The starting design is a 73-residue minibinder that lays two helices against its target, a bacterial DUF2267 domain-containing protein.

Target sequence: MDELIKTVVSKTNLSEESVKKVIDEVVAFLKEKLPPPLAGQVDNMFKMIDQNNDGNIVDDLKKGLGSLFGGN

Starting design: NPSKREMAKVLKYSAPLMIAEVRKLKEKGEENSPEKKVLKHLLRLIADQLREIGVGGEAEEAADAIDRFLEEQ

The binder's first helix runs from the target's Q41, M45 and M48 across to F29 and L30. Its second crosses the target's V8, V22 and V26 and reaches I49 and N52. All structures here are models, and every binding outcome is a prediction drawn from them, not a measurement. Each round mutates the best design so far, called the reference, and mutation positions always refer to the binder.

## Round 1: positions 41, 49 and 52

Changing H to V at position 41, Q to R at 49 and E to S at 52 leaves predicted binding about level, so the starting design remains the reference. In the second helix, V41 meets the target's V8 and K11, just as histidine does. R49 gives up the target's I49 but reaches M48 and N52, hydrogen bonding to their backbone, while S52 loses a faint touch on N52. A flat result could hide opposing effects.

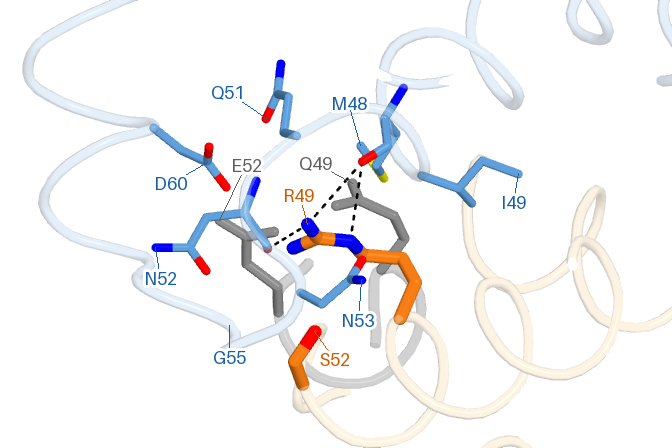
Q49R and E52S near the target's M48, I49 and N52, with old side chains in gray, new ones in orange and target residues in blue. Only one of the repeated predictions is pictured each time, with dashes for its possible hydrogen bonds; the discussion ignores those that don't recur across predictions.

## Round 2: position 52

The computed call for E to K at position 52 is no real change, and the reference stays. Glutamate only grazes the target's N52, whereas lysine forms a salt bridge with its D60. The binder's P2 also loses the target's N44. An exposed charge pair competes with water, which may be why this one buys so little.

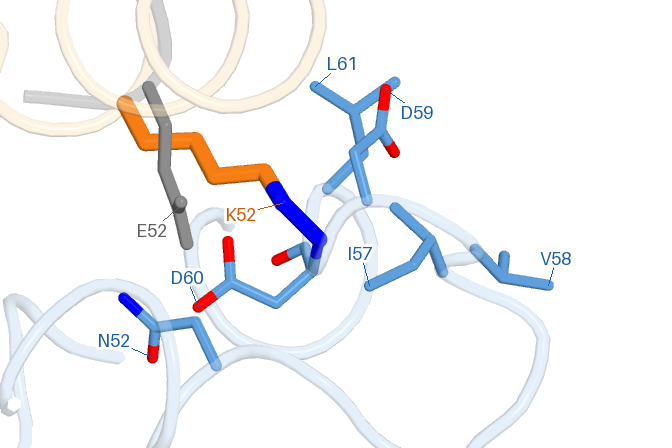
E52K with the target's N52, D59 and D60.

## Round 3: positions 21, 37 and 48

E to L at position 21, K to E at 37 and D to P at 48 are together predicted to be very unfavorable, and are dropped. The model cannot place this variant reliably. In the reference, the binder's E21 rests on the target's F29, K37 rests on T12, and D48 has no steady partner. Proline in the middle of the second helix is a natural suspect because it interrupts backbone hydrogen bonding, but it is not tested alone.

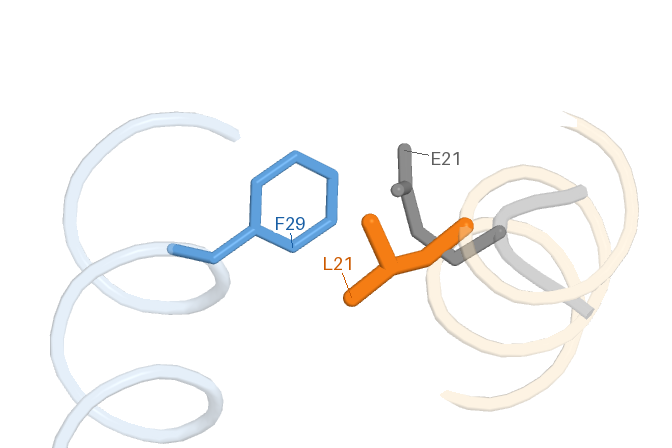
E21L beside the target's F29.

## Round 4: position 41

With H to V at position 41, the binder is expected to hold the target more tightly, and this becomes the reference. The partners are still the target's V8 and K11. Valine plausibly suits V8 and the hydrocarbon stem of K11 better than a polar ring does. The same mutation is part of round 1, which suggests that its companions there cancel the benefit.

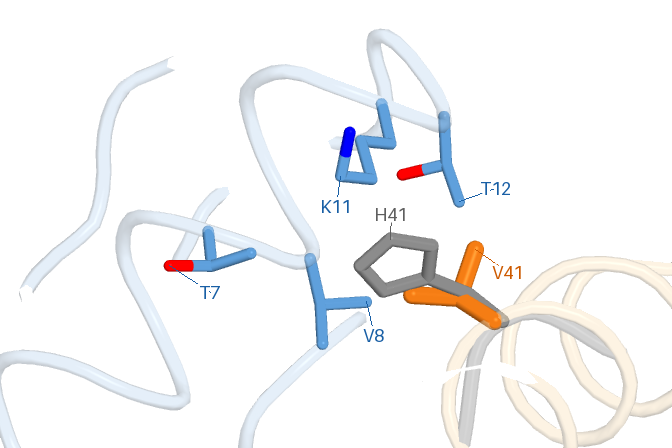
H41V among the target's V8, K11 and T12.

## Round 5: positions 11, 17 and 45

With L to V at position 11, L to A at 17 and L to V at 45, the modelled grip is far worse, and the reference stands. The binder's V11 keeps the target's M45 but loses M48. A17 keeps F29 but lets go of L30, K33 and L34, while V45 stays on I49 and adds N53. Shortening these leucines probably leaves hydrophobic surface poorly covered, though the blame cannot be divided among them.

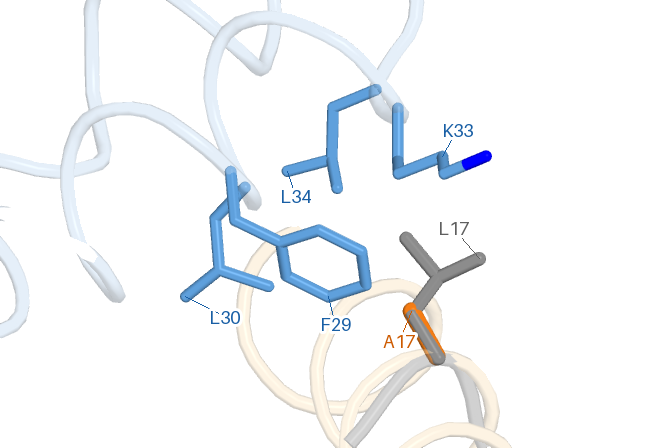
L17A with the target's F29, L30, K33 and L34.

## Round 6: position 9

K to E at position 9 is predicted to leave binding about the same, and is not kept. Lysine, in the first helix, leans on the target's L38, which glutamate hardly reaches. That contact seems dispensable, perhaps because the binder's V10 and Y13 also cover L38.

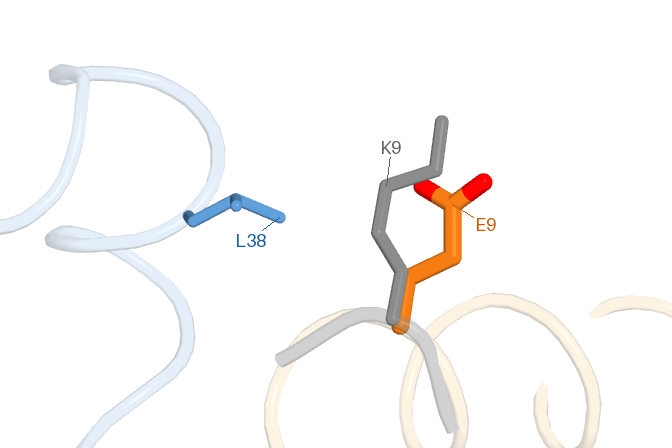
K9E next to the target's L38.

## Round 7: positions 7, 13 and 14

Relative to the reference, M to I at position 7, Y to W at 13 and S to G at 14 make the predicted interaction much weaker, so all are discarded. In the first helix, I7 loses the target's Q41, W13 stays on L38, and G14 loses M45 and only brushes L30 and L34. The binder's V10 gains the target's V42, but L11 slips off M48 and Q49 off N52. Glycine may both leave a gap and loosen the helix, although its share is unknown.

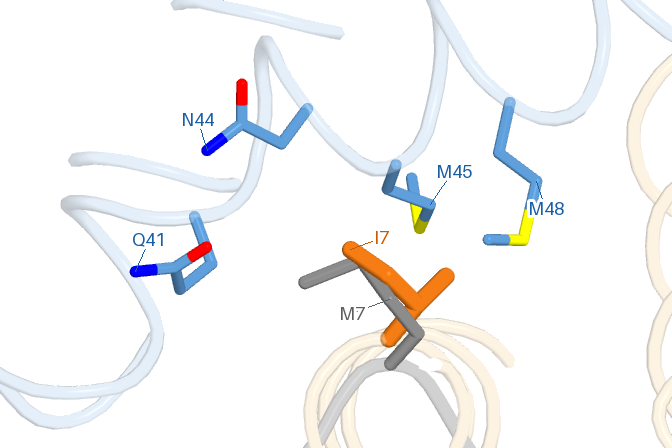
M7I with the target's Q41, N44, M45 and M48.

## Round 8: positions 1, 9 and 28

The computed call for N to S at position 1, K to E at 9 and K to R at 28 is a gain, and all three join V41 in the reference. The contacts do not explain it. Positions 1 and 28 have no steady partner before or after, and E9 again loosens the contact with the target's L38. Since E9 alone is neutral in round 6, the benefit presumably involves the other mutations or the combination.

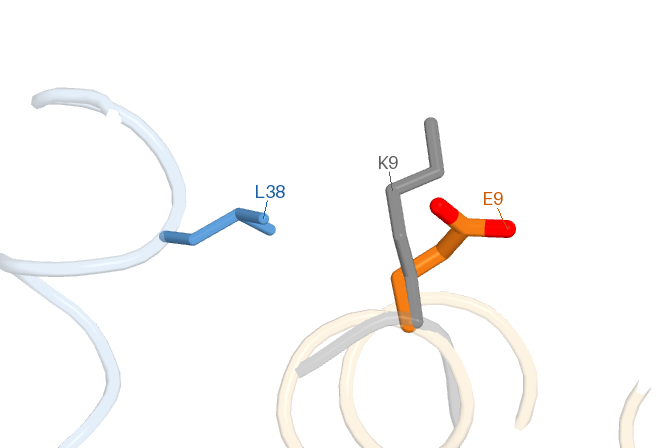
K9E and the target's L38.

## Round 9: positions 40, 41 and 52

K to L at position 40, V to D at 41 and E to A at 52 come out as strongly unfavorable in the prediction, and are set aside. No dependable bound arrangement emerges. Of these positions, only 41 steadily touches the target in the reference, at V8 and K11. Aspartate is the likeliest culprit: despite the nearby lysine, it would press a charge against the nonpolar V8.

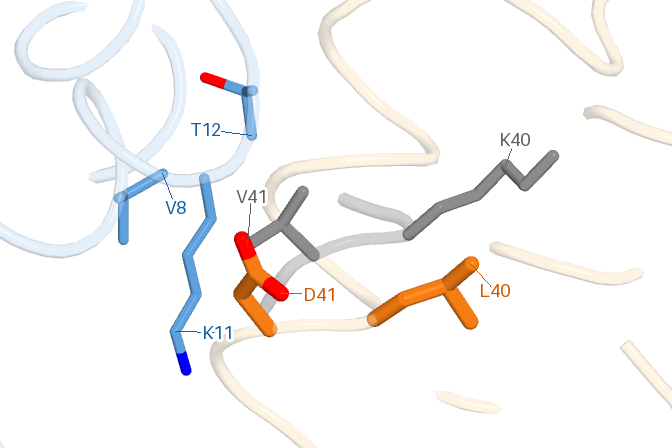
V41D and K40L near the target's V8, K11 and T12.

## Round 10: position 38

After V to F at position 38, the binder is expected to bind far more loosely, and the reference keeps valine. That valine, in the second helix, nestles among the target's V8, V19 and V22. With phenylalanine the binder docks differently, and the ring lands by the target's L34, L38, M45 and F69, among others. The original pocket is probably too small for it, and plentiful new contacts do not make up for leaving.

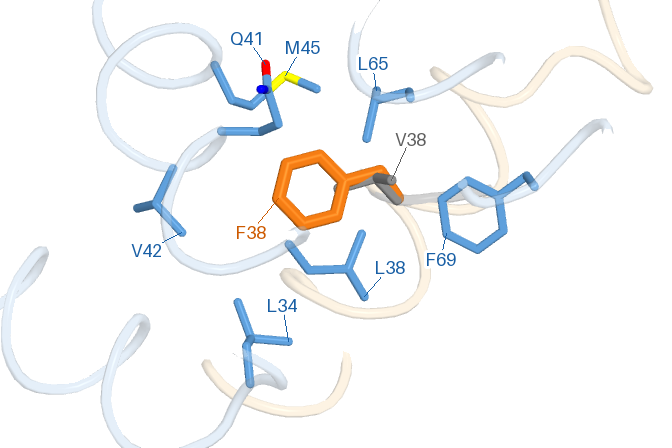
V38F with the target's L34, L38, M45 and F69, shown with the old binder laid onto the new pose.

## Round 11: positions 7, 14 and 38

With M to F at position 7, S to A at 14 and V to A at 38, the modelled hold is much poorer, and nothing carries forward. The binder's F7 loses the target's Q41 and M45, A14 loses M45, and A38 retains only V22. Elsewhere the binder picks up the target's T12 and L14 through V41 and K37, and M18 takes over V26 as L42 loses it. Thinner coverage of M45 and an underfilled pocket at position 38 could both contribute.

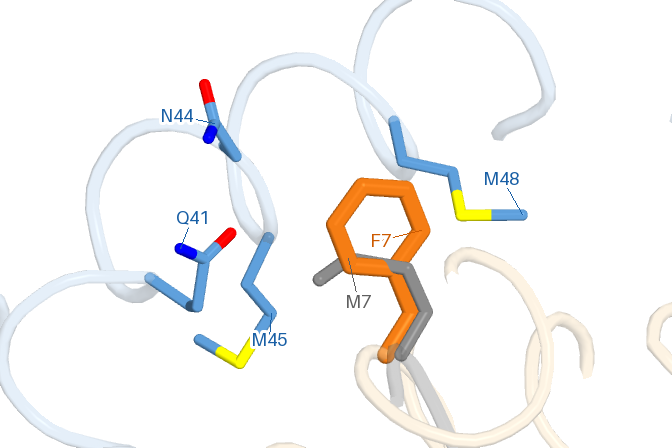
M7F with the target's Q41, N44, M45 and M48.

## Round 12: position 49

Q to R at position 49 is predicted to weaken binding, so glutamine stays. It lies against the target's M48, I49 and N52 and hydrogen bonds to N52. Arginine still reaches M48 and N52, but loses I49 and makes no hydrogen bond this time. The shorter, neutral amide seems the better fit, supporting the idea that R49 offsets V41 in round 1.

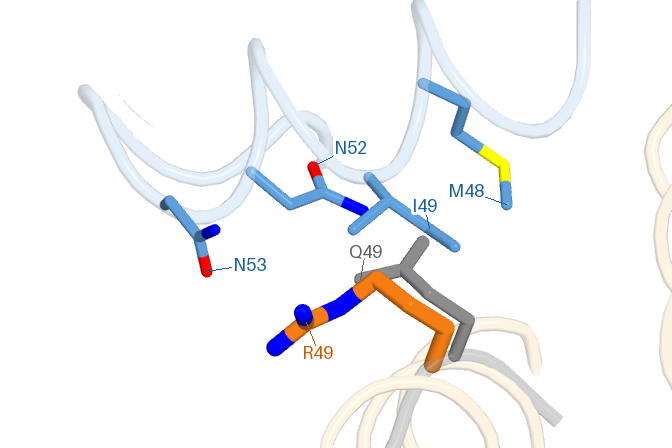
Q49R with the target's M48, I49 and N52.

## Round 13: positions 11, 42 and 46

L to F at position 11, L to Y at 42 and I to M at 46 make the predicted interaction far weaker, and the reference is unchanged. The binder's F11 adds the target's I49, but Y42 trades L4 and V26 for I49 while keeping F46. M46 loses a marginal touch on I49, and the binder's S14 comes away from the target's M45. The rings may be too bulky for spaces that leucine fills comfortably.

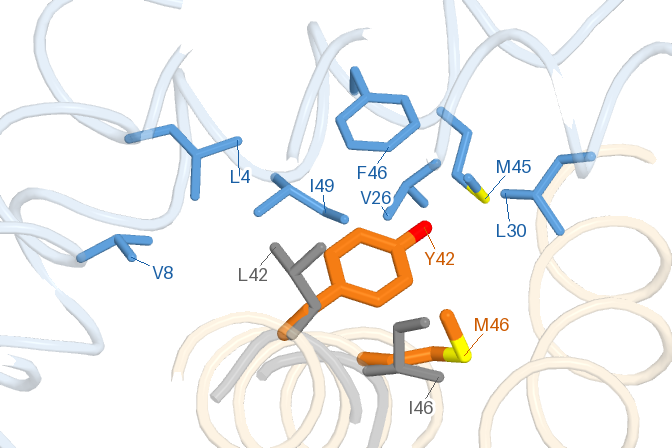
L42Y and I46M near the target's L4, V26, F46 and I49.

## Round 14: positions 40, 52 and 53

The computed verdict on K to A at position 40, E to A at 52 and I to L at 53 is a gain, and all three enter the reference. Neither alanine has a steady target contact, nor do the residues they replace, and L53 touches the target's M48 more lightly than isoleucine does. The contacts offer no explanation. Alanine and leucine both favor helices, so a steadier second helix is one possibility.

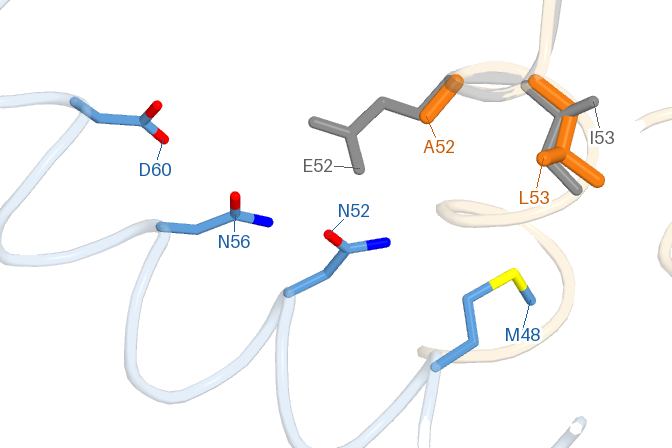
I53L and E52A with the target's M48, N52 and D60.

## Round 15: positions 17, 42 and 45

L to I at position 17, L to V at 42 and L to H at 45 are predicted to be highly unfavorable, and are left behind. The binder's I17 keeps all of leucine's partners, but V42 loses the target's L4 and V26, holding only F46. H45 stays on I49, reaches L4 and hydrogen bonds to N53, while the binder's V38 loses the target's V19. Lost hydrophobic packing may outweigh the new bond. As in round 13, position 42 is implicated but not isolated.

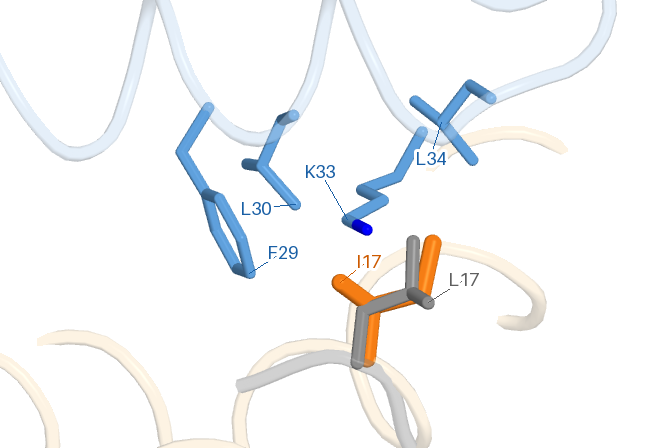
L17I with the target's F29, L30, K33 and L34.

## Round 16: position 37

With K to H at position 37, the binder is expected to bind about as well as the reference, which stays. Both side chains rest on the target's T12 from the start of the second helix. This contact apparently does not need lysine's full charge or length.

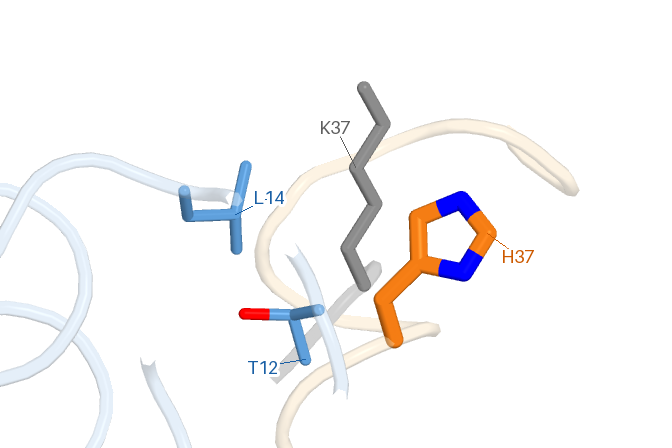
K37H beside the target's T12 and L14.

## Round 17: position 38

With V to E at position 38, the modelled grip is far worse, and valine is retained. The model finds no trustworthy way to seat the variant. Glutamate would bring a charge in among the target's V8, V19 and V22, none of which can compensate for it. Together with rounds 10 and 11, this suggests a pocket selective for both size and nonpolar character.

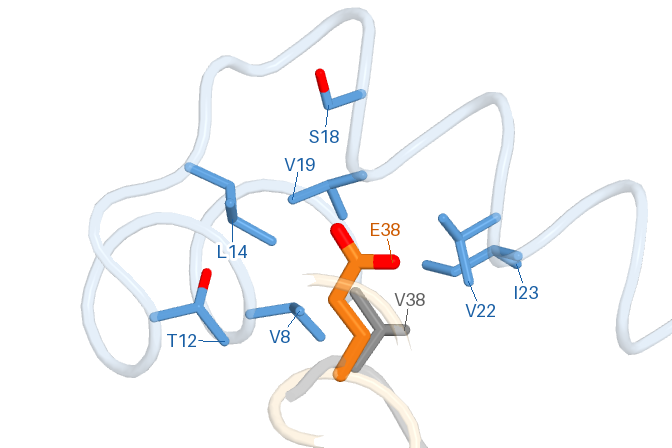
V38E with the target's V8, V19 and V22, shown with the variant laid onto the earlier design's pose.

## Round 18: position 49

Q to F at position 49 is predicted to weaken binding, and is not adopted. The ring keeps the target's M48 and I49 and reaches L61, but gives up N52 and its hydrogen bond. The first helix also loosens, with the binder's M7, L11 and S14 losing the target's Q41, M48 and M45, respectively. Both phenylalanine and arginine are larger than glutamine and lack its amide, so size and hydrogen bonding may each matter.

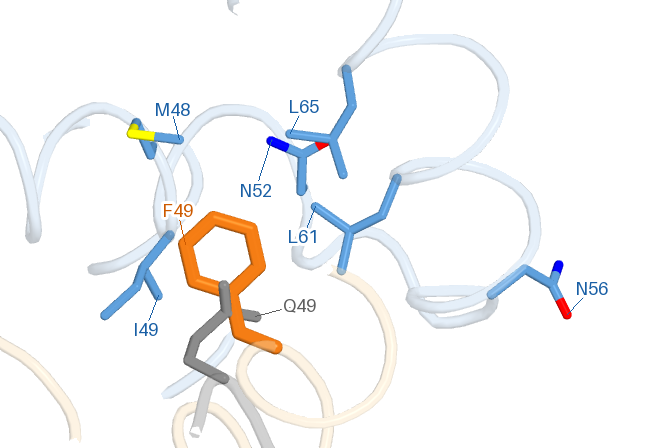
Q49F with the target's M48, I49, N52 and L61.

## Round 19: position 17

L to F at position 17 makes the predicted interaction neither clearly stronger nor weaker, so leucine stays. Phenylalanine keeps the target's F29, K33 and L34 but loses L30, and the binder's E35 leaves the target's V22. This patch seems to have room for a ring without rewarding it.

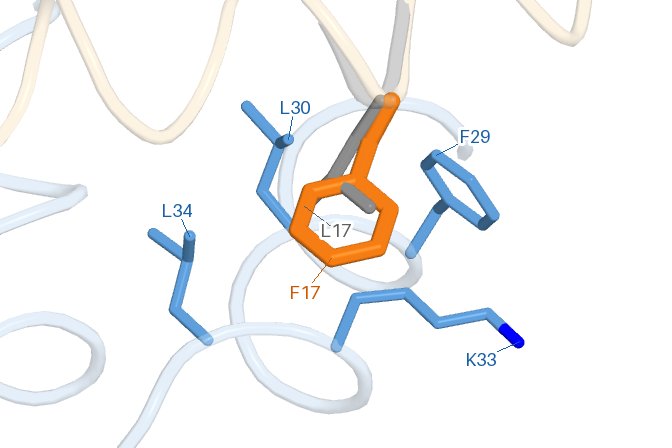
L17F with the target's F29, L30, K33 and L34.

## The final design

The best design overall is the reference from round 14, predicted to bind far better than the start, with a confidently modelled interface. It carries S1, E9, R28, A40, V41, A52 and L53.

Final sequence: SPSKREMAEVLKYSAPLMIAEVRKLKERGEENSPEKKVLAVLLRLIADQLRALGVGGEAEEAADAIDRFLEEQ

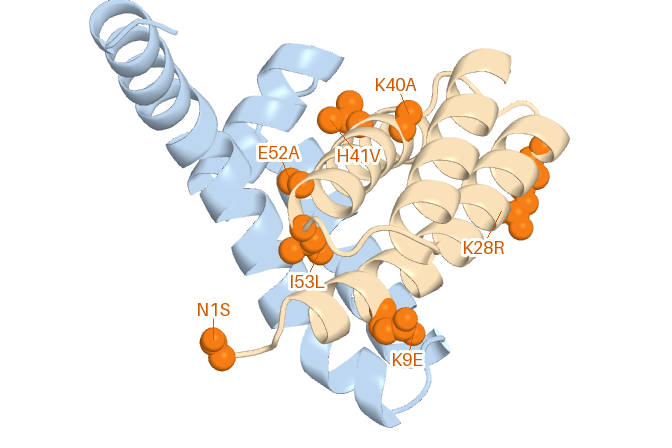
The final complex, with the target in pale blue, the binder in pale orange and side chains that differ from the start as orange spheres.

## What this target wants

The predictions favor a largely hydrophobic face with closely matched side chain sizes. On the binder's second helix, the clearest preferences are valine at 38 for the target's V8, V19 and V22, valine at 41 against V8 and K11, and glutamine at 49 to hydrogen bond with N52. Leucines at 42 and 45 cover the target's L4, V26, F46 and I49, though the evidence for them comes only from combined mutations.

On the first helix, the binder's M7, V10, L11 and S14 surround the target's M45. Position 17 accepts leucine or phenylalanine against the target's F29, K33 and L34, and positions 9, 37 and 52 tolerate some changes of charge.

The predictions argue against a ring or a negative charge at 38, and against arginine or phenylalanine at 49. More tentatively, they discourage shrinking the interface leucines, aspartate at 41, and proline or glycine within the contacting helices. A new salt bridge or extra contacts do not guarantee better predicted binding, while mutations with little direct contact can improve it.